# A nanobody against a helical face of acyl carrier protein

A tryptophan sits among leucines, isoleucines and a phenylalanine on the helical face of today's target, an acyl carrier protein from Thermodesulfobacteriota. Our binder is a nanobody, and we follow it mutant by mutant, comparing each with the current lead, the best design so far. Nothing here is measured in a lab: every structure and every verdict comes from computation.

The target: MGTLQNIFNNSLDEWVIMENKIKALFADVLQISSDQINDRSTPYTIEAWDSLNHLNLIASFEEEFSIDIDPEEIPLMMVSYLQFKTYILNKLG

The starting nanobody: QVQLQESGGGLEQAGDSLRLSCAASGLTIGYIGMGWFRQAPGKEREFVAYISRFFGRTYYTNSVKGRFTISRDNAKNTVYLQMNSLKPEDTAVYYCARFNKPTIEGEVELELYWGQGTQVTVSS

The two are predicted to dock like this:
């Protein structure tokens, strides 16, 4: 295992760190434990994830990550945590 | 489908500089970084430089450290290789590569998508 495997492993670690950062901010805005959040989570499984808090999520993520979230995508980001996280990851880097 | 297009190759004199570009198009799902490899005639393709997606960490093979710089412009989906102080041993076809995380959980093998290559020739 040479230099390429080390580069690959380090880049996978960066991905995990970024996913954890996203989850931590999501949990903080909704005032819930990160343990309550997984890729299958939805507004039906997370009571705190309502329309008002979704807008708070959008504002908080735009500020923390210095990104502009497309207004058209905002409703689609509320479909599931996987959809939310995937959109944020695609806006980063 | 990811497509990578290298450009900027050419014939240079030893000591000269050259900048390679790699424009990426297509899906970004799983993208973890971009790099440059090179292959001289009769030799195996070898790693040259890499830049990670999220933190922008850079890595170089020893023979190019201090001479080559990898950078990126995310707005253009493009990575660059600035090659200074060129040597005849830098002569090769240079390939851009995109690194992806595996689609199968637990797999540790690199998933690489390759460009078509651009020739760099350095005469003494």
């Amino acid at each position: 295992m040479g230099t390429l495997q080390n580069i690959f492993n380090n880049s996978l670690d960066e991905w995990v760190i970024m996913e954890n950062k996203i989850k931590a901010l999501f949990a903080d805005v909704l005032q819930i434990s990160s343990d309550q959040i997984n890729d299958r989570s939805t507004p039906y499984t997370i009571e705190a994830w309502d329309s008002l808090n979704h807008l708070n999520l959008i504002a908080s993520f735009e500020e923390e990550f210095s990104i502009d979230i497309d207004p058209e995508e905002i409703p689609l980001m509320m479909v599931s945590y996987l959809q939310f996280k995937t959109y944020i990851l695609n806006k980063l880097g | 489908q990811v497509q990578l297009q290298e450009s900027g190759g050419g014939l240079e004199q030893a000591g000269d500089s050259l900048r390679l570009s790699c424009a990426a198009s297509g899906l970004t799902i799983g993208y973890i970084g971009m790099g440059w490899f090179r292959q001289a005639p009769g030799k195996e393709r070898e790693f040259v430089a890499y830049i990670s997606r999220f933190f922008g960490r850079t890595y170089y093979t020893n023979s190019v450290k201090g001479r080559f710089t990898i950078s990126r412009d995310n707005a253009k989906n493009t990575v660059y290789l600035q090659m200074n102080s060129l040597k005849p041993e830098d002569t090769a076809v240079y390939y851009c590569a995109r690194f992806n995380k595996p689609t199968i959980e637990g797999e540790v093998e690199l998933e690489l998508y390759w460009g078509q290559g651009t020739q760099v020739t350095v005469s003494s």

Numbering runs sequentially along each chain, without an antibody scheme, and mutations always belong to the binder. At the outset, CDR2 lies along target E14, W15 and the C-terminal residues, CDR1 and CDR3 reach target F8 and W15, and the framework covers target L4 and I7.

## CDR3 and its neighboring loops

We begin with G30R/F99L/V108L. Binder G30 grazes target W15, F99 rests on target L4, and the backbone of V108 hydrogen-bonds to target Q5. The likely effect is that binding gets much weaker. The complex cannot be modelled reliably, so we cannot say which mutation is responsible.

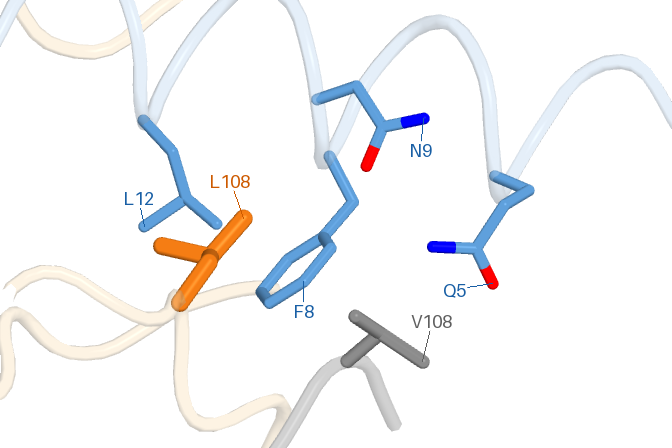
V108L, overlaid on the earlier pose near target Q5, F8, N9 and L12, with the old side chain gray, the new one orange and the target blue. The close-ups each come from a single predicted structure, whose polar contacts are dashed; the text follows the consensus of the predictions, so the two can differ.

Next is K101F, in CDR3, where the lysine lies against target W15. What this mutant is predicted to do to binding is improve it, and it becomes the current lead. The phenylalanine touches target F8, L12 and W15 together. Binder V108 also settles onto target F8 and L12, and binder F99 reaches target I7. A ring probably suits this greasy patch better than a flexible chain with a charged tip.

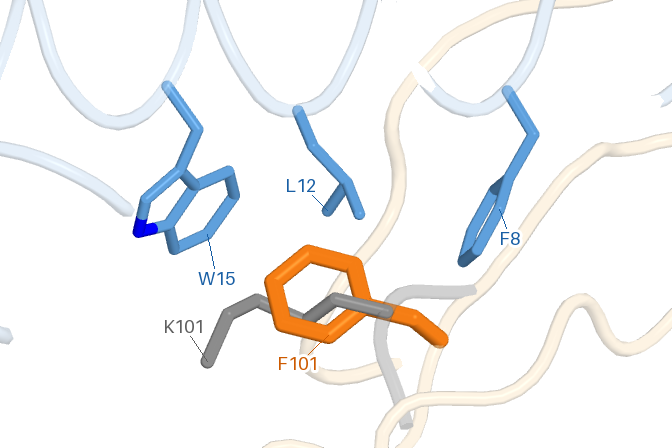
K101F beside target F8, L12 and W15.

Now consider F54P/R57Y/F101L. In CDR2, F54 spans target E14, W15, M18, L89 and L92, while R57 only brushes target N10 and E14. F101 has the contacts we just saw. Carrying these mutations, the binder is expected to be severely impaired, and no dependable pose emerges. Removing two well-packed rings at once is a plausible cause.

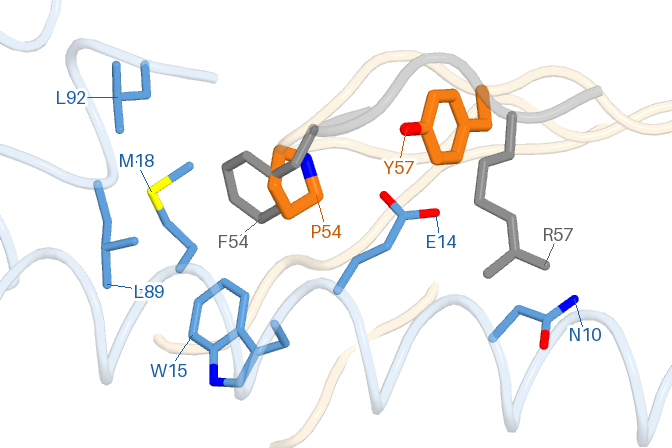
F54P and R57Y, with target N10, E14, W15, M18, L89 and L92.

I29P changes a CDR1 residue that has no lasting contact with the target. In the prediction, it appears to impair binding. The proline makes no lasting contact either, so the contacts leave this result unexplained.

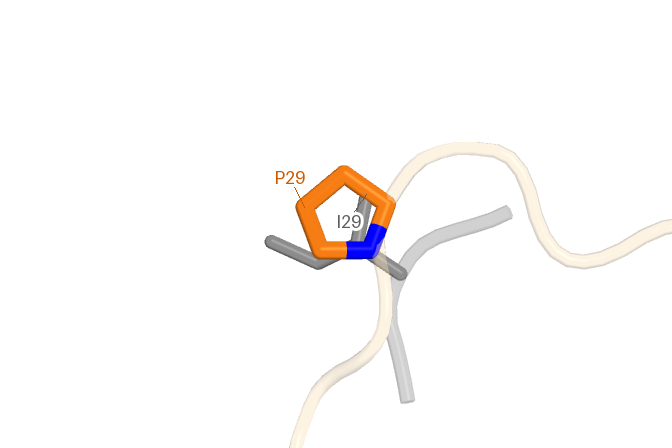
I29P, with no target residue close enough to draw.

Then comes R53L/F55G/F101L/V108F. Binder R53 hydrogen-bonds to the backbone of target L89 and L92 and touches G93. Binder F55 lies on target E14 and I17, with a backbone hydrogen bond to E14, while F101 and V108 share target F8 and L12. The likely effect is a steep drop in binding. The placement of the binder becomes uncertain, perhaps because both CDR2 and CDR3 are disturbed.

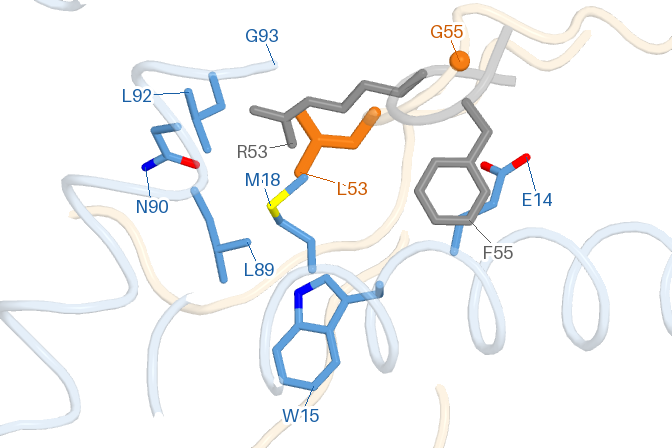
R53L and F55G, with target E14, W15, M18, L89, N90, L92 and G93.

## The base of CDR3

N100E replaces an asparagine that just skims target F8. What it does to computed binding is reduce it sharply. The glutamate finds no stable partner, and binder I32 loses its hold on target F8. A negative charge may be unwelcome beside this nonpolar patch, or the asparagine may help shape the loop.

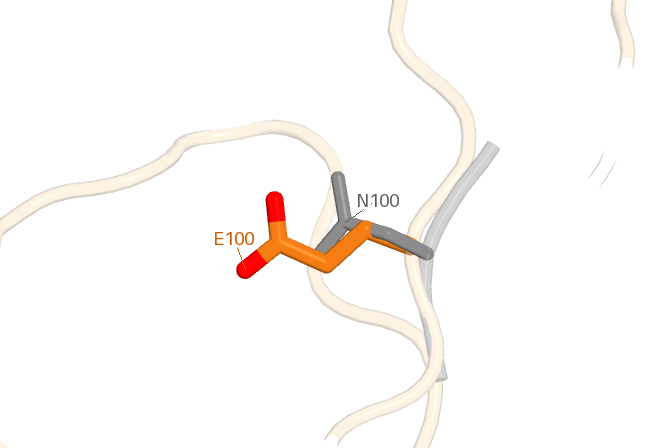
N100E, with the old binder overlaid on the new pose and no target residue near enough to show.

One position back, F99Y adds a hydroxyl to the ring that sits on target L4 and I7. With it, the binder is predicted to be impaired relative to the current lead. The tyrosine hardly reaches target L4. Binder R53 gains a hydrogen bond to the backbone of target G93, but binder F101 slips off target F8, and binder F54 off target E14. The hydroxyl probably fits poorly among these hydrocarbon side chains.

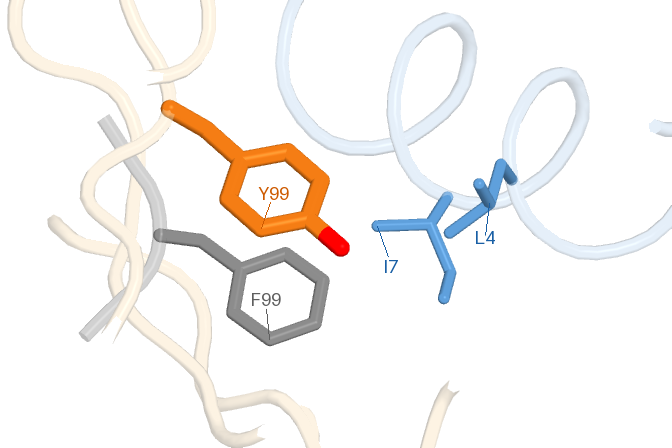
F99Y beside target L4 and I7.

## CDR2 and the polar edge

Take Y50I/S52T/V108L/E109M. Binder Y50 rests on target I7 and hydrogen-bonds to S11, and binder S52 hydrogen-bonds to target E14. In CDR3, V108 covers target F8 and L12, and E109 grazes F8. As modelled, the combination appears to weaken binding. Binder T52 keeps its hydrogen bond and I50 still touches target I7, but isoleucine has no hydroxyl to offer target S11. Neither new CDR3 residue holds a contact, binder F99 moves from target L4 and I7 to F8, and binder I32 leaves F8. The cost may be spread over several of these changes.

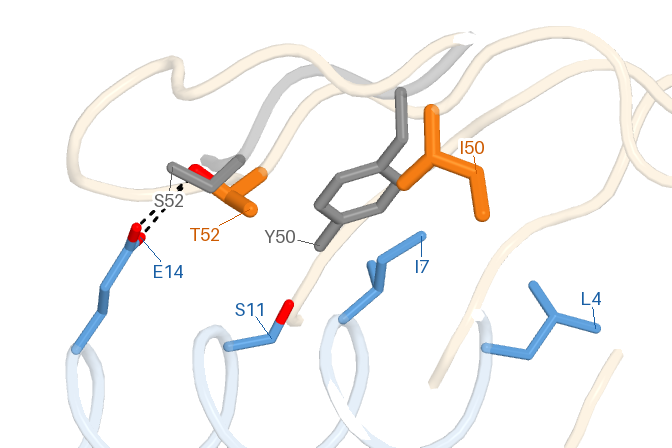
Y50I and S52T, with target L4, I7, S11 and E14.

Y50F/Y59N/V108G revisits binder Y50 and V108 and adds Y59, which lies on target I7 and hydrogen-bonds to N10. The likely effect is that binding gets far weaker. Binder F50 and N59 both still touch target I7, but the hydrogen bonds to target S11 and N10 are gone, and the glycine has no side chain to cover target F8 and L12. Polar and nonpolar losses arrive together, and either could matter.

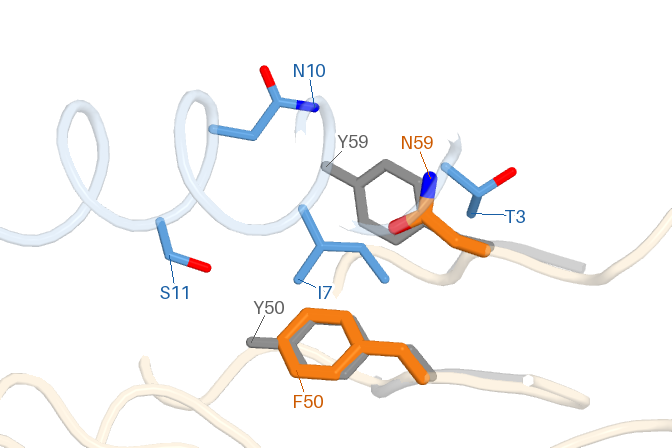
Y59N and Y50F, with target T3, I7, N10 and S11.

S52N/F54L/F55A/E109D alters three CDR2 residues that meet target E14, including the rings that extend to target W15 and I17, plus the CDR3 glutamate near target F8. What this mutant is expected to do to binding is reduce it greatly. No trustworthy pose is found. Smaller side chains at binder 54 and 55 may leave too much of the helical face uncovered.

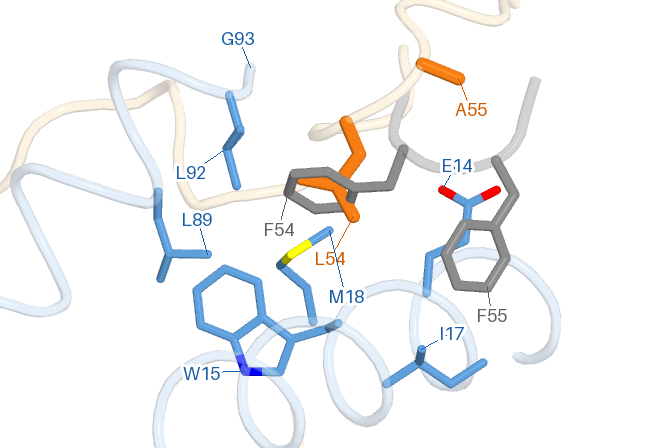
F54L and F55A, with target E14, W15, I17, M18, L89, L92 and G93.

F55I changes only the ring lying across target E14 and I17. Carrying it, the binder is predicted to be heavily impaired. We have no reliable pose to inspect, but this time a single mutation is responsible. Hydrophobicity alone seems insufficient: the position may need a flat ring, or the loop may not tolerate a side chain that branches near the backbone.

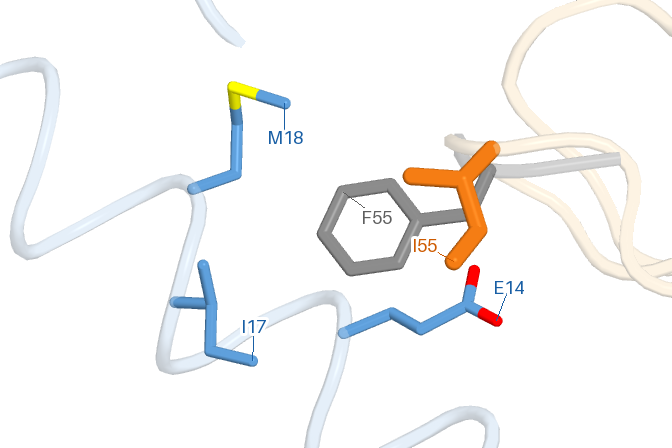
F55I, overlaid on the earlier pose beside target E14, I17 and M18.

In Y59F/E109G/L110I, we change the tyrosine bonded to target N10 and two CDR3 residues at target F8, where E109 makes glancing contact and L110 sits firmly. By the calculation, this appears to impair binding. Binder F59 touches target N6, I7 and N10 without the hydrogen bond, though binder R57 now supplies one to N10. Binder I110 stays on target F8, and G109 still grazes it. Meanwhile binder F37 and F99 both leave target L4, and binder I32 leaves F8. That loosened packing may outweigh the gains.

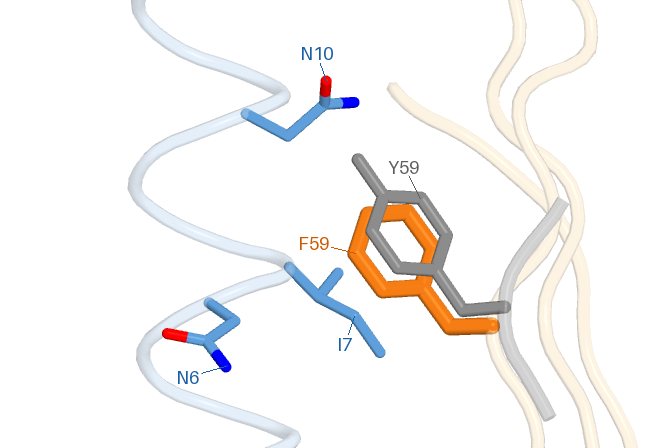
Y59F beside target N6, I7 and N10.

## CDR1 and the rim of the site

Now I29P/I32L/I104N. Of these binder residues, only I32 holds a steady contact, against target F8 and S11. The likely effect is that binding gets stronger, and this mutant becomes the current lead. Binder L32 keeps both contacts and adds target L12 and W15, while P29 and N104 make none that persist. Leucine branches farther from the backbone, which may let it fill the patch better. Since I29P alone was unfavorable, the gain probably comes from the other mutations or from the combination.

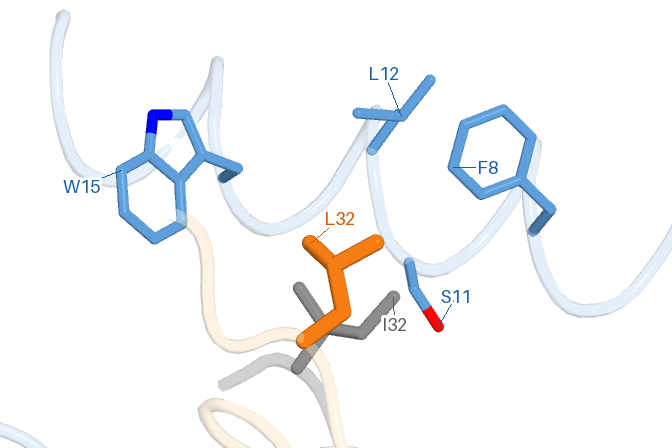
I32L among target F8, S11, L12 and W15.

P29V/L32P/R53Y/F101P replaces that noncontacting proline, the two binder residues sharing target F8, L12 and W15, and the arginine bonded to the backbone of target L89 and L92. What it does to predicted binding is reduce it drastically. Binder P32 retains only target S11, P101 has no stable contact, and framework F47 lifts off target T3 and L4. Binder V29 and P102 reach target W15, and Y53 bonds to the backbone of target N90, evidently without compensating. The two new prolines probably uncover the central patch and may distort their loops.

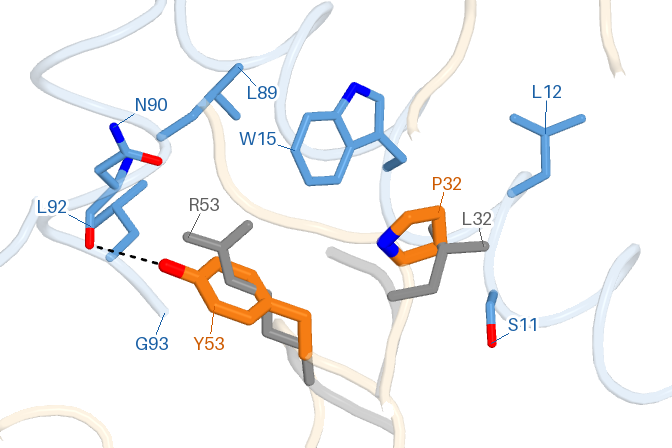
R53Y and L32P, with target S11, L12, W15, L89, N90, L92 and G93.

Next, Y31G/R53Y/T103P/V108I. Binder Y31 and T103 only brush target W15, R53 holds the target's C-terminal backbone, and V108 covers target F8 and L12. With these mutations, the binder is expected to be improved, and we carry all four into the current lead. Binder P103 now lies against target W15, a favorable kind of pairing between proline and an aromatic ring. Binder G31 still grazes W15, and I108 keeps the valine's contacts. Binder Y53 rests on target G93, while framework R72 hydrogen-bonds to the backbone of target L92 and G93, apparently taking over the old arginine's job. No single mutation can claim the credit.

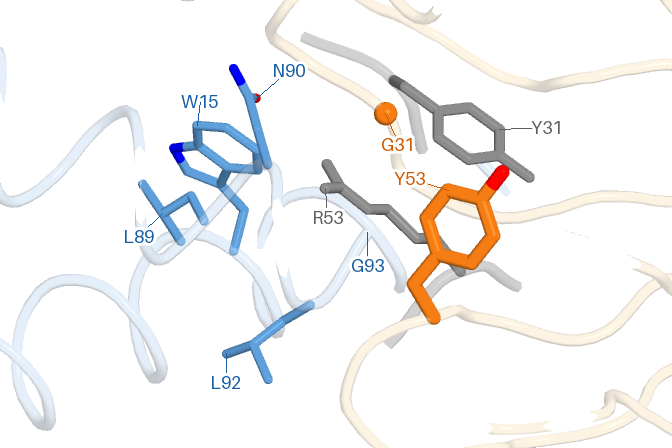
R53Y and Y31G, with target W15, L89, N90, L92 and G93.

N104Y changes a CDR3 residue that now just reaches target L82. It appears to have essentially no effect on predicted binding, so we keep the asparagine. The tyrosine does lie on target L82 and hydrogen-bond to target T86. Contacts at this rim may be too exposed to add much.

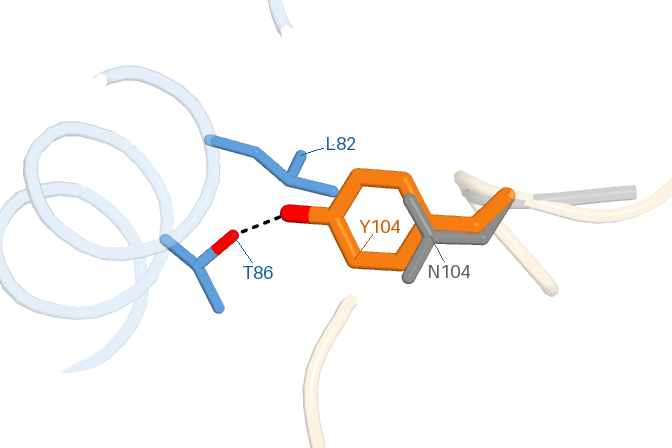
N104Y beside target L82 and T86.

Consider L27H/G31Y/L32K/L110Y. Binder L27 skims target G93 and G31 skims target W15, while L32 fills the central patch and L110 sits on target F8. The likely effect is that binding gets much weaker. The pose shifts, leaving binder K32 with only a faint contact to target N90 and H27 with nothing steady. Binder Y31 picks up target S11, E14 and W15, and Y110 stays on target F8, but R72 loses its backbone hydrogen bonds. A charged lysine in such a nonpolar spot is a reasonable suspect, though it is not tested alone.

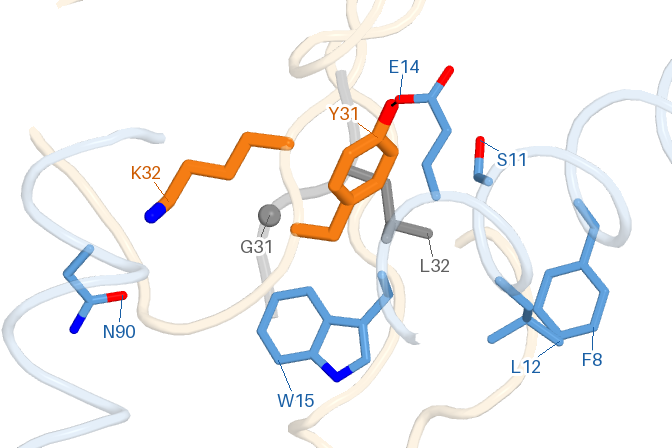
L32K and G31Y, with target F8, S11, L12, E14, W15 and N90.

## What this target wants

The best design overall carries I29P/Y31G/I32L/R53Y/K101F/T103P/I104N/V108I. It is predicted to bind far better than the starting nanobody, with a confidently modelled interface.

Its sequence: QVQLQESGGGLEQAGDSLRLSCAASGLTPGGLGMGWFRQAPGKEREFVAYISYFFGRTYYTNSVKGRFTISRDNAKNTVYLQMNSLKPEDTAVYYCARFNFPPNEGEIELELYWGQGTQVTVSS

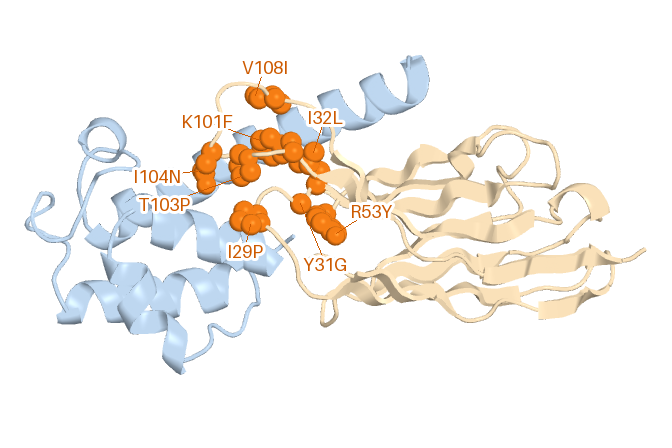
The whole final complex, target in pale blue and binder in pale orange, with side chains that differ from the start as orange spheres.

The predictions favor nonpolar cover over target F8, L12 and W15. The clearest evidence is for phenylalanine at binder 101, accompanied by leucine at 32, proline at 103, isoleucine or valine at 108 and leucine at 110. Over target L4 and I7, they favor phenylalanine over tyrosine at binder 99, beside framework F37 and F47.

In CDR2, they favor keeping the ring at binder 55 and, on less direct evidence, at 54. The leading designs all keep binder Y50, S52 and Y59, whose hydroxyls meet target S11, E14 and N10, and an arginine bonded to the target's C-terminal backbone, from binder 53 or 72.

They argue against glutamate at binder 100 and, more tentatively, against lysine at 32 or proline at 32 and 101. Extra contacts from binder 104 at the rim bring no predicted gain. What the predictions reward is close nonpolar packing around the tryptophan, with the neighboring hydrogen bonds kept in place.